Substitutions in a minibinder directed at CymR

The surface covered by the binder lay mainly along one helical stretch of the target, with a neighbouring helix, strands and a loop contributing at the margins. It mixed leucine and tyrosine side chains with lysines, arginines and other polar groups. The target was the HTH-type transcriptional regulator CymR from unclassified Candidatus Hydrogenedentes, and the 93-residue minibinder faced it with its second and third helices.

Target sequence: MQITGKCDYACRAMLELALRYELNTPVSAQLIAEQREIPEKYLTHILLQLKRAKLITSLRGAQGGYMLLRAPDAITLAEIIEAVEGSLSSQYGSKDSDLHIFWQEIAQKTRDVLARYTLASMLDFTLKSNMFHI

Starting binder sequence: MKRKVILRLKDPNGEILFEFTYEADEEEIEKQLEILEKHGPHGFFGYKAGMAMIELDADDVDEDAVDALDKMMDIFFEYLDENQEVKIELEVQ

Backbone model:
Amino acid sequence: MQITGKCDYACRAMLELALRYELNTPVSAQLIAEQREIPEKYLTHILLQLKRAKLITSLRGAQGGYMLLRAPDAITLAEIIEAVEGSLSSQYGSKDSDLHIFWQEIAQKTRDVLARYTLASMLDFTLKSNMFHI
Amino acid sequence: MKRKVILRLKDPNGEILFEFTYEADEEEIEKQLEILEKHGPHGFFGYKAGMAMIELDADDVDEDAVDALDKMMDIFFEYLDENQEVKIELEVQ
Repeated sequence: MQITGKCDYACRAMLELALRYELNTPVSAQLIAEQREIPEKYLTHILLQLKRAKLITSLRGAQGGYMLLRAPDAITLAEIIEAVEGSLSSQYGSKDSDLHIFWQEIAQKTRDVLARYTLASMLDFTLKSNMFHI
Repeated sequence: MKRKVILRLKDPNGEILFEFTYEADEEEIEKQLEILEKHGPHGFFGYKAGMAMIELDADDVDEDAVDALDKMMDIFFEYLDENQEVKIELEVQ
């Protein structure tokens, strides 16, 4: 499994939405892109994928934007990655390989690790890291 | 009045990377062509993604069309990551 630039952008977008979750106000794509240094051309696709995965919702109008559909502690890193890269189980090696069971076990352990981290835990990590640098 | 549109995603050599057929009225087709001319593939996909988000909110989405859009955008961004151009062709039947 590979943490791609797309996965990183998706996590950055979700972090911005998590930061503002308690405000209960939509966050514009422009603000997400600016705050998290995400190229706007990639962000629209990522937001569509996150919406299809039911992790975010969109609101129309001048006060529109994006919001999380669930609390940050209810959204796992596994869900975010699978929204933009597809099922982790589909990334298993060939079923024709003598090693296919080995690769399936590695993929399952990877999924288990990713499922232990939530969007809230990722946010807490970034806030703790910033306390000692600013 | 609906017209049949064949959308083709092509590499720099003109090889078809993805093809999808849909229907749209004349006004919508003109808007898509204008966006493609003025803003290129990036603007076109931004517009189509925005429309898909609206359709998802209304529970009025063609799942095959959104799946096709998702695949085409994946291909487009893979080419962008390699600094390669993708071309979009709309053929109106």

All structures, and all gains, losses and neutral effects, were computed rather than measured. Each mutant was made from, and compared with, the best design up to that point, called the incumbent.

Mutant 1. D70Y was examined for binding, and the predicted result was a loss relative to the incumbent, at this stage the starting design. Binder Asp70, in helix 3, had formed hydrogen bonds to target His45 and Gln49 and a salt bridge to Arg52. With tyrosine, no reliable binding pose emerged. A bulky neutral ring probably could not replace a compact carboxylate serving this polar cluster.

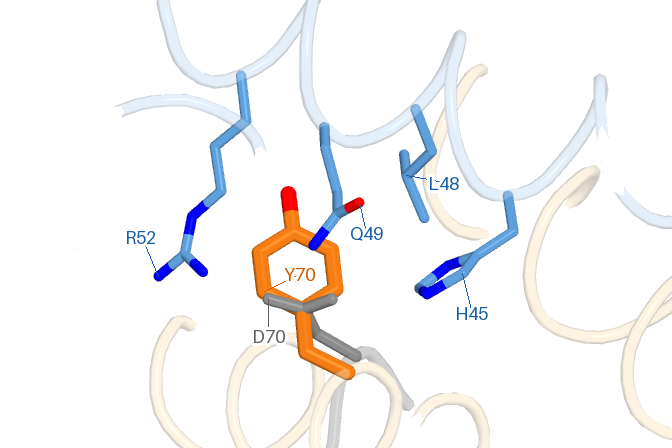
D70Y is shown with the old side chain in gray, the new one in orange and target His45, Leu48, Gln49 and Arg52 in blue. The close-ups each come from a single predicted structure, whose polar contacts are dashed; only those that persist from model to model count as bonds in the text.

Mutant 2. V66I left the modelled hold on the target tighter. Like valine, the isoleucine in binder helix 3 rested against target Arg52, and a backbone hydrogen bond appeared between binder Met53 and target Lys51. The extra methylene may have fitted the aliphatic stem of the arginine better and helped seat helix 2. This mutant became the incumbent.

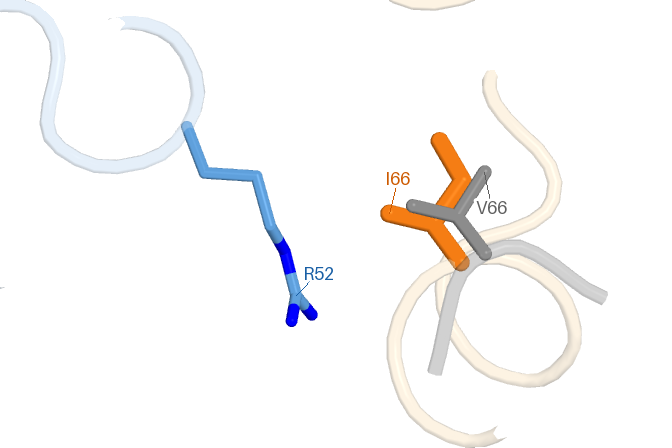
V66I is shown beside target Arg52.

Mutant 3. The I35V mutant was expected to bind about as well as the incumbent. Position 35 lay in binder helix 1, where neither side chain made lasting contact with the target. A small trim away from the interface apparently mattered little, and Ile35 was kept.

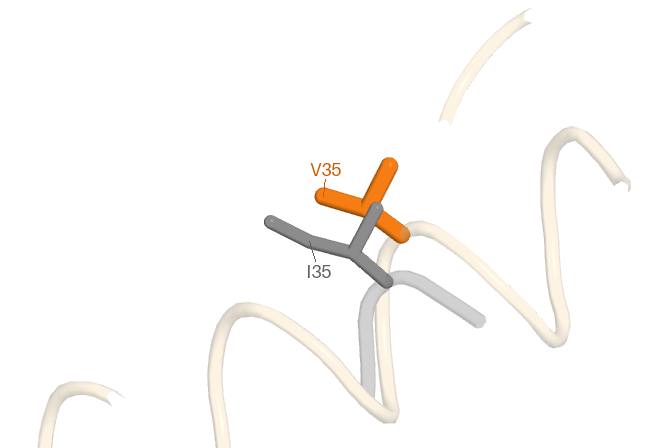
I35V is shown, with no target residue near enough to be drawn.

Mutant 4. Under L56E, the computed interface became much weaker. Leu56, in binder helix 2, had lain against target Lys51 and Arg52. Glutamate kept these contacts, reached Leu48 and formed a salt bridge to Arg52. However, binder Asp70 lost its own bridge to that arginine, and binder Ile54 parted from target Arg60. The new ion pair probably did not repay the cost of putting a charge among nonpolar side-chain stems. Leu56 stayed.

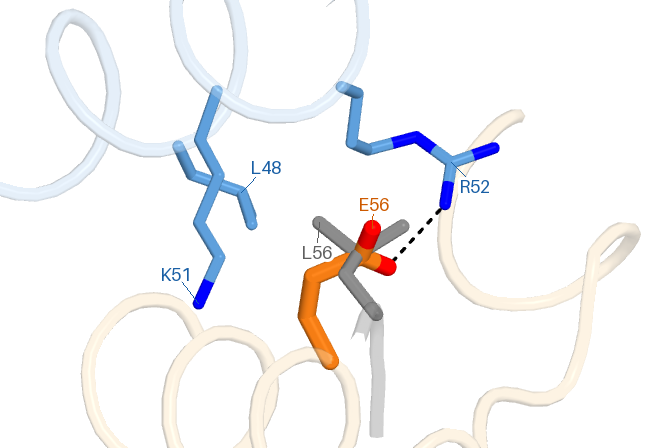
L56E is shown with target Leu48, Lys51 and Arg52.

Mutant 5. Incorporating D74Y sharply reduced predicted affinity. Asp74, in binder helix 3, had made a salt bridge to target Lys6 and leaned on His45, whereas tyrosine only grazed these residues. The ring seemed too large to settle where a short polar group had fitted, and the substitution was discarded.

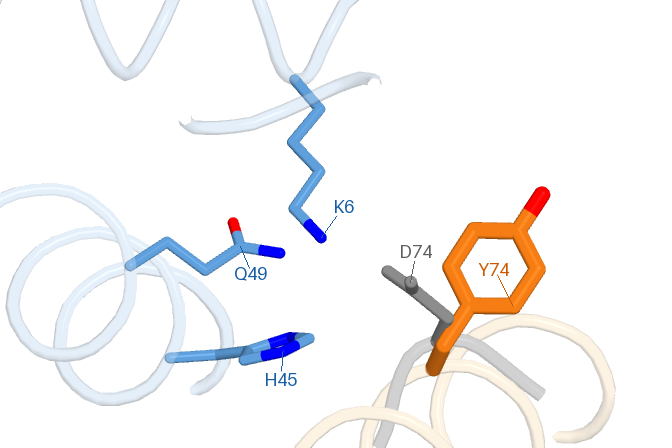
D74Y is shown with target Lys6, His45 and Gln49.

Mutant 6. For M53E, the binding prediction was a large loss against the incumbent. Met53, in binder helix 2, had nestled among target Leu47, Leu48, Lys51 and Tyr66. Glutamate formed a salt bridge to Lys51 and a hydrogen bond to Tyr66 but abandoned the leucines. Elsewhere, binder Ile54 and Leu80 lost touch with target Arg60 and Lys41, respectively. Polar bonds at the rim of this hydrophobic patch appeared a poor exchange for covering it, and methionine was retained.

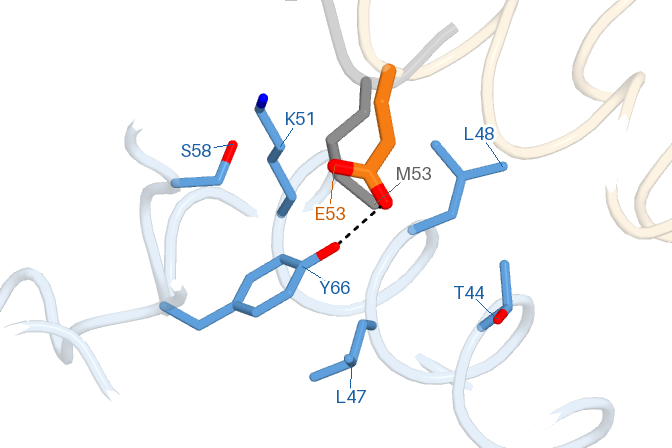
M53E is shown among target residues including Leu47, Leu48, Lys51 and Tyr66.

Mutant 7. D67P left the predicted grip on the target far looser. Binder Asp67 had formed a salt bridge to target Arg52, and the proline mutant could not be placed on the target with confidence. Proline lacks the amide hydrogen needed for helical hydrogen bonding, so it may have distorted helix 3 and the interface residues along it. It was not adopted.

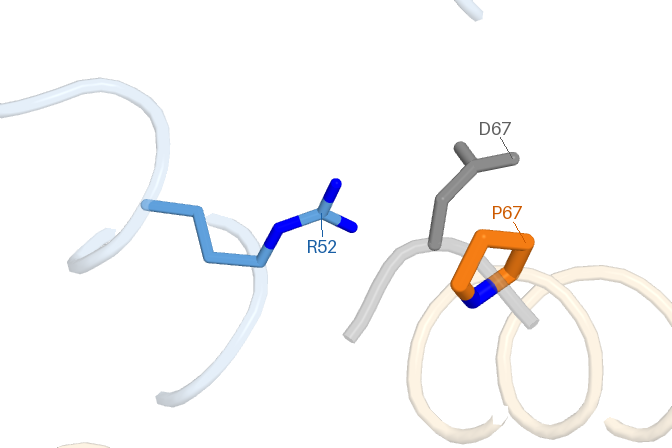
D67P is shown beside target Arg52.

Mutant 8. The M53F mutant was expected to bind less avidly than the incumbent. Phenylalanine preserved the binder's packing against target Leu47, Leu48, Lys51 and Tyr66, but the backbone hydrogen bond to Lys51 disappeared. Hydrophobicity alone thus seemed insufficient, perhaps because the rigid ring held the backbone away from the lysine. Met53 remained.

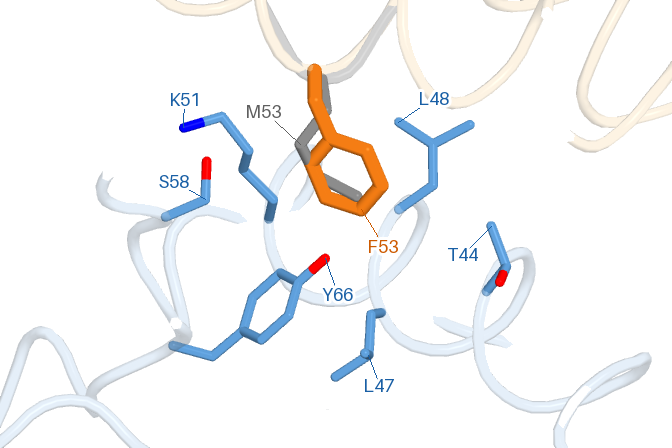
M53F is shown among target residues including Leu47, Leu48, Lys51 and Tyr66.

Mutant 9. Under L69H, the modelled interface became weaker. Leu69, in binder helix 3, had only brushed target Leu48. Histidine pressed against that leucine, as binder Leu56 now did too, but binder Asp70 lost its hydrogen bond to target His45. The added packing may have been outweighed by that loss, or by placing a polar ring beside a leucine. The incumbent stood.

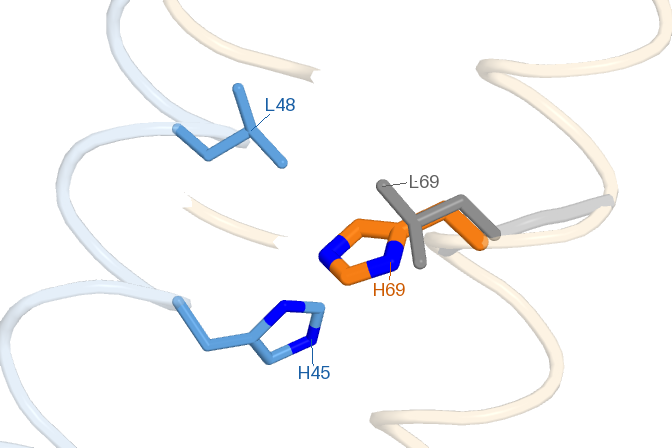
L69H is shown with target His45 and Leu48.

Mutant 10. Incorporating D74N did not appreciably alter predicted affinity. Binder Asn74 replaced the salt bridge to target Lys6 with hydrogen bonds to Lys6 and Gln49, and still lay against His45. Taken with D74Y, this suggested that small size and polarity mattered more here than charge. With nothing gained, Asp74 was kept.

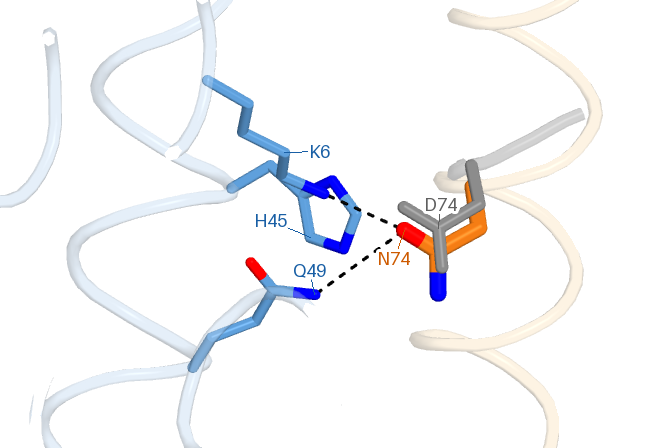
D74N is shown with target Lys6, His45 and Gln49.

Mutant 11. When L80K was assessed for binding, the computed result was near parity with the incumbent. Leu80, in binder helix 3, had rested on target Lys41, while the new lysine found no stable partner. That contact therefore appeared to contribute little, although leucine was left in place.

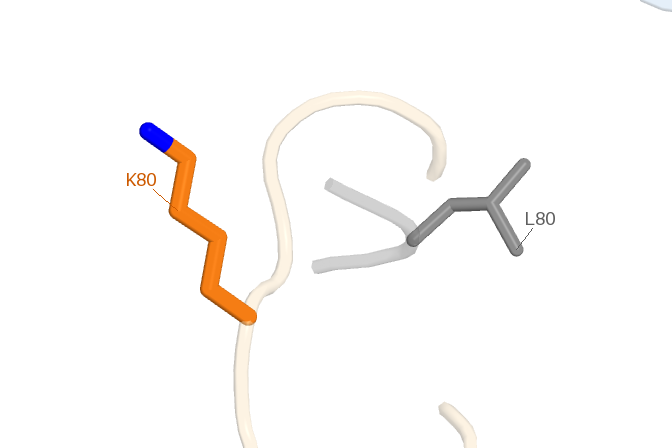
L80K is shown with the old binder laid onto the new pose and no target residue near enough to be drawn.

Mutant 12. H42N left the modelled hold on the target essentially as it was. His42, in binder helix 2, had packed against target Lys41, which the smaller asparagine scarcely reached. As at position 80, giving up packing on this lysine seemed to cost little. The substitution was not carried forward.

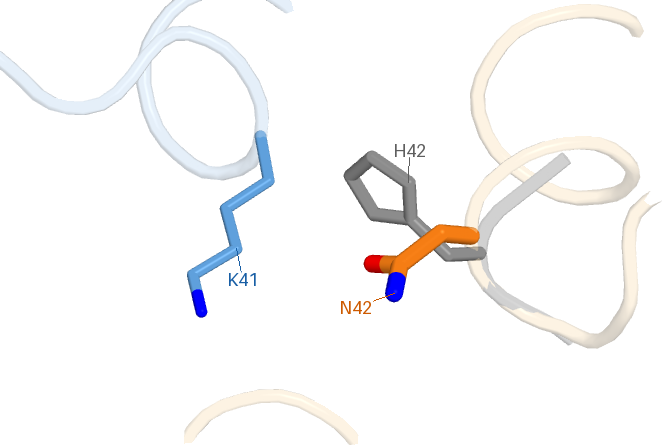
H42N is shown beside target Lys41.

Mutant 13. The M53I mutant was predicted to bind more avidly than the incumbent. Binder Ile53 no longer packed against target Lys51, but it kept the backbone hydrogen bond to that residue and the contacts with Leu47, Leu48 and Tyr66. Isoleucine is less flexible than methionine and smaller than phenylalanine, and it plausibly covered the patch without displacing the backbone. This mutant, carrying V66I and M53I, became the incumbent.

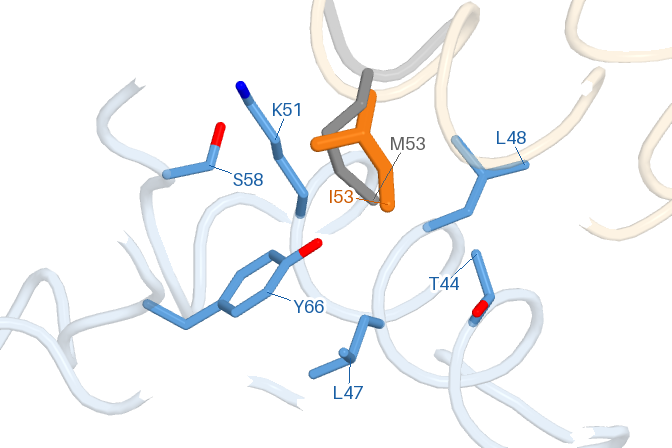
M53I is shown among target residues including Leu47, Leu48, Lys51 and Tyr66.

Mutant 14. Under L56E, now tried alongside Ile53, the predicted interface became much weaker. Binder Glu56 again lay against target Lys51 and Arg52 and formed a salt bridge to the latter, but this time no contacts were lost elsewhere. The disturbances in mutant 4 were therefore unlikely to be the whole explanation, and the penalty more probably came from partly burying a charge in place of leucine. Leu56 was retained.

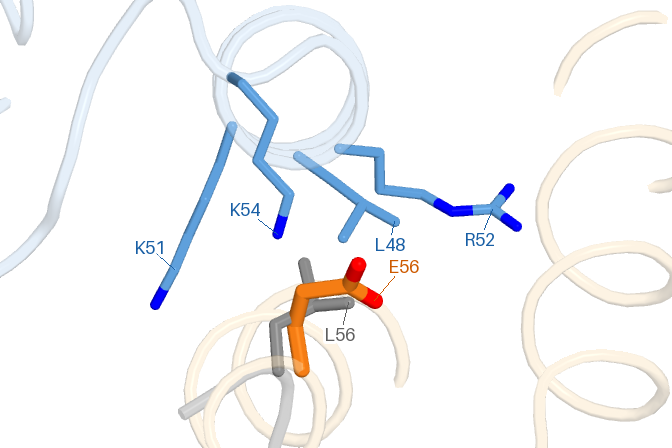
L56E is shown with target Leu48, Lys51, Arg52 and Lys54.

Mutant 15. Incorporating D57S reduced predicted affinity. Asp57, in binder helix 2, had formed a salt bridge to target Lys51, and serine offered only a hydrogen bond. In contrast to position 74, a neutral polar group did not suffice, which suggested that the charge was useful here. Aspartate stayed.

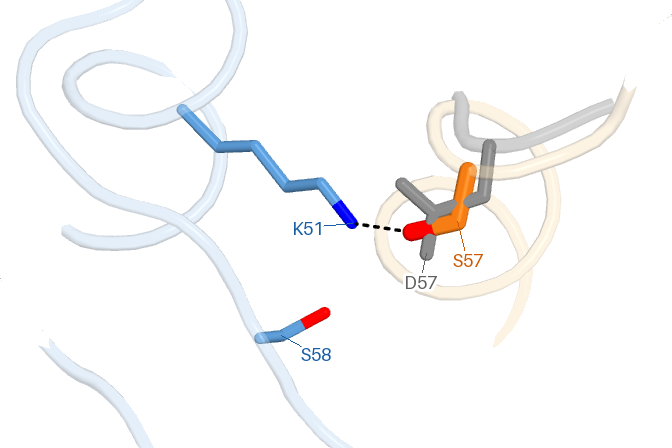
D57S is shown with target Lys51 and Ser58.

Mutant 16. Binding was evaluated for A52L, and the prediction was a steep loss relative to the incumbent. The methyl group of Ala52, in binder helix 2, had sat against target Leu48, and with leucine no dependable pose was found. The helix probably approached the target too closely to admit a larger side chain, even a hydrophobic one. Ala52 was kept.

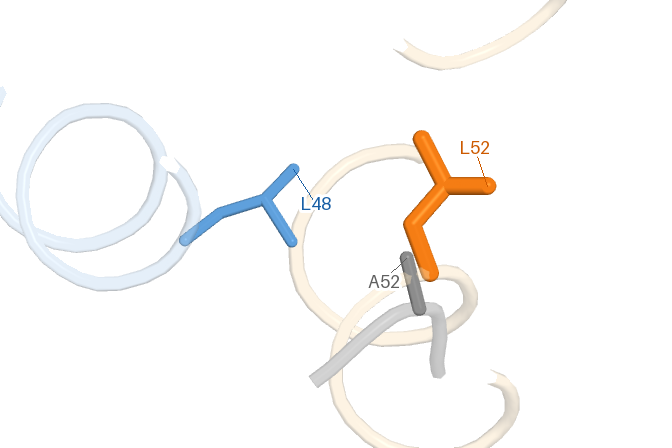
A52L is shown beside target Leu48.

Mutant 17. L56R left the computed hold on the target much looser. Where binder Leu56 had packed against target Lys51 and Arg52, arginine would have brought another positive charge, and the model of the complex became uncertain. Repulsion may have contributed, but the poor showing of both charges pointed to a preference for a nonpolar side chain. The incumbent was unchanged.

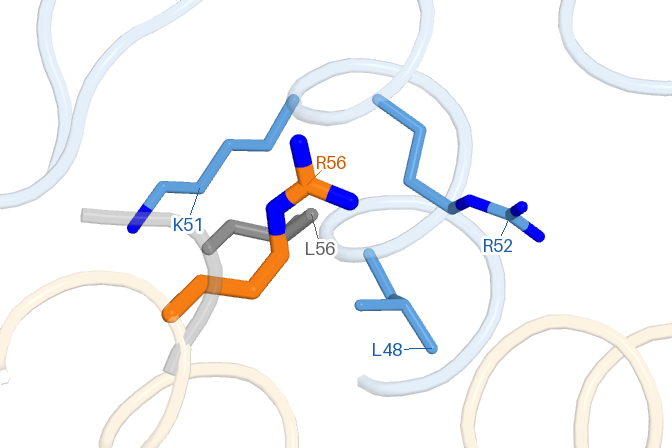
L56R is shown with target Leu48, Lys51 and Arg52.

Mutant 18. The H42E mutant was expected to bind more avidly than the incumbent. Binder Glu42 lay against target Lys41 as histidine had, and no salt bridge appeared, so the contacts did not explain the gain. Longer-range attraction to the lysine was one possibility, consistent with the lack of effect of neutral asparagine. H42E joined V66I and M53I in the incumbent.

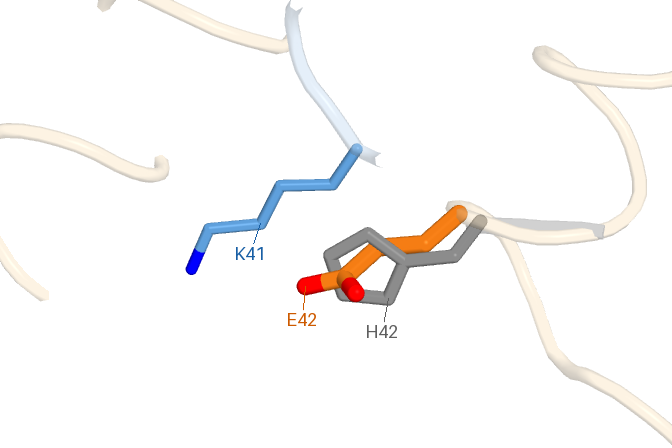
H42E is shown beside target Lys41.

Mutant 19. Under D67E, the modelled interface became neither clearly stronger nor weaker. Glutamate in binder helix 3 still touched target Arg52 but formed no salt bridge, and binder Ile66 lost its contact with that arginine. This tolerance suggested that D67P had suffered more from its effect on the backbone than from the missing ion pair. Asp67 was retained.

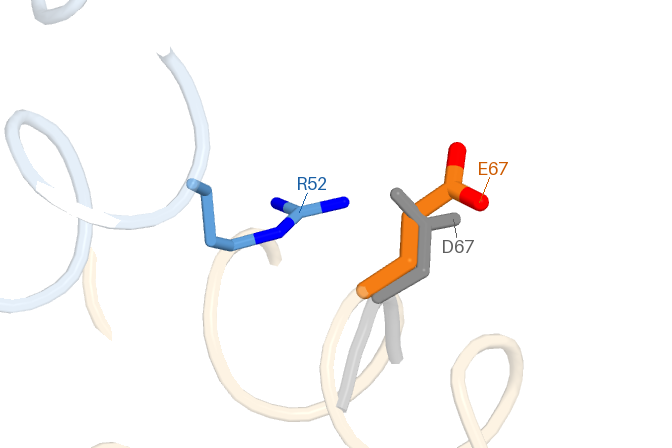
D67E is shown beside target Arg52.

The best design overall was mutant 18, which combined H42E, M53I and V66I. It was predicted to bind far better than the starting design, and its interface was modelled with confidence.

Final binder sequence: MKRKVILRLKDPNGEILFEFTYEADEEEIEKQLEILEKHGPEGFFGYKAGMAIIELDADDVDEDAIDALDKMMDIFFEYLDENQEVKIELEVQ

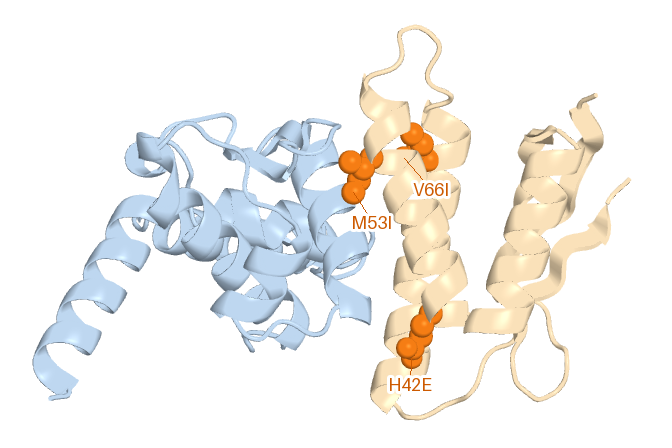
The whole final complex is shown with the target in pale blue, the binder in pale orange and the side chains that differ from the start as orange spheres.

The predictions favored a closely fitted hydrophobic centre on binder helix 2. Isoleucine at position 53 covered target Leu47, Leu48 and Tyr66, alanine at 52 suited the close approach to Leu48, and leucine at 56 lay against Lys51 and Arg52. On helix 3, isoleucine at 66 was preferred to valine beside target Arg52.

Around this centre, the predictions favored acidic binder residues facing the target's basic and polar groups: Asp57 at Lys51, Asp70 at His45, Gln49 and Arg52, and Glu42 near Lys41. Position 74 accepted aspartate or asparagine, position 67 accepted either acid, and positions 35 and 80 tolerated the changes tried. Binder Ala49, Ile54, Met73, Phe77 and Asp81 also touched the target but were not varied.

The changes to avoid, by these predictions, were a charge at binder position 53 or 56 even when it made a salt bridge, loss of the charge at 57, added bulk at 52, aromatic rings at 53, 70 or 74, histidine at 69 and proline at 67.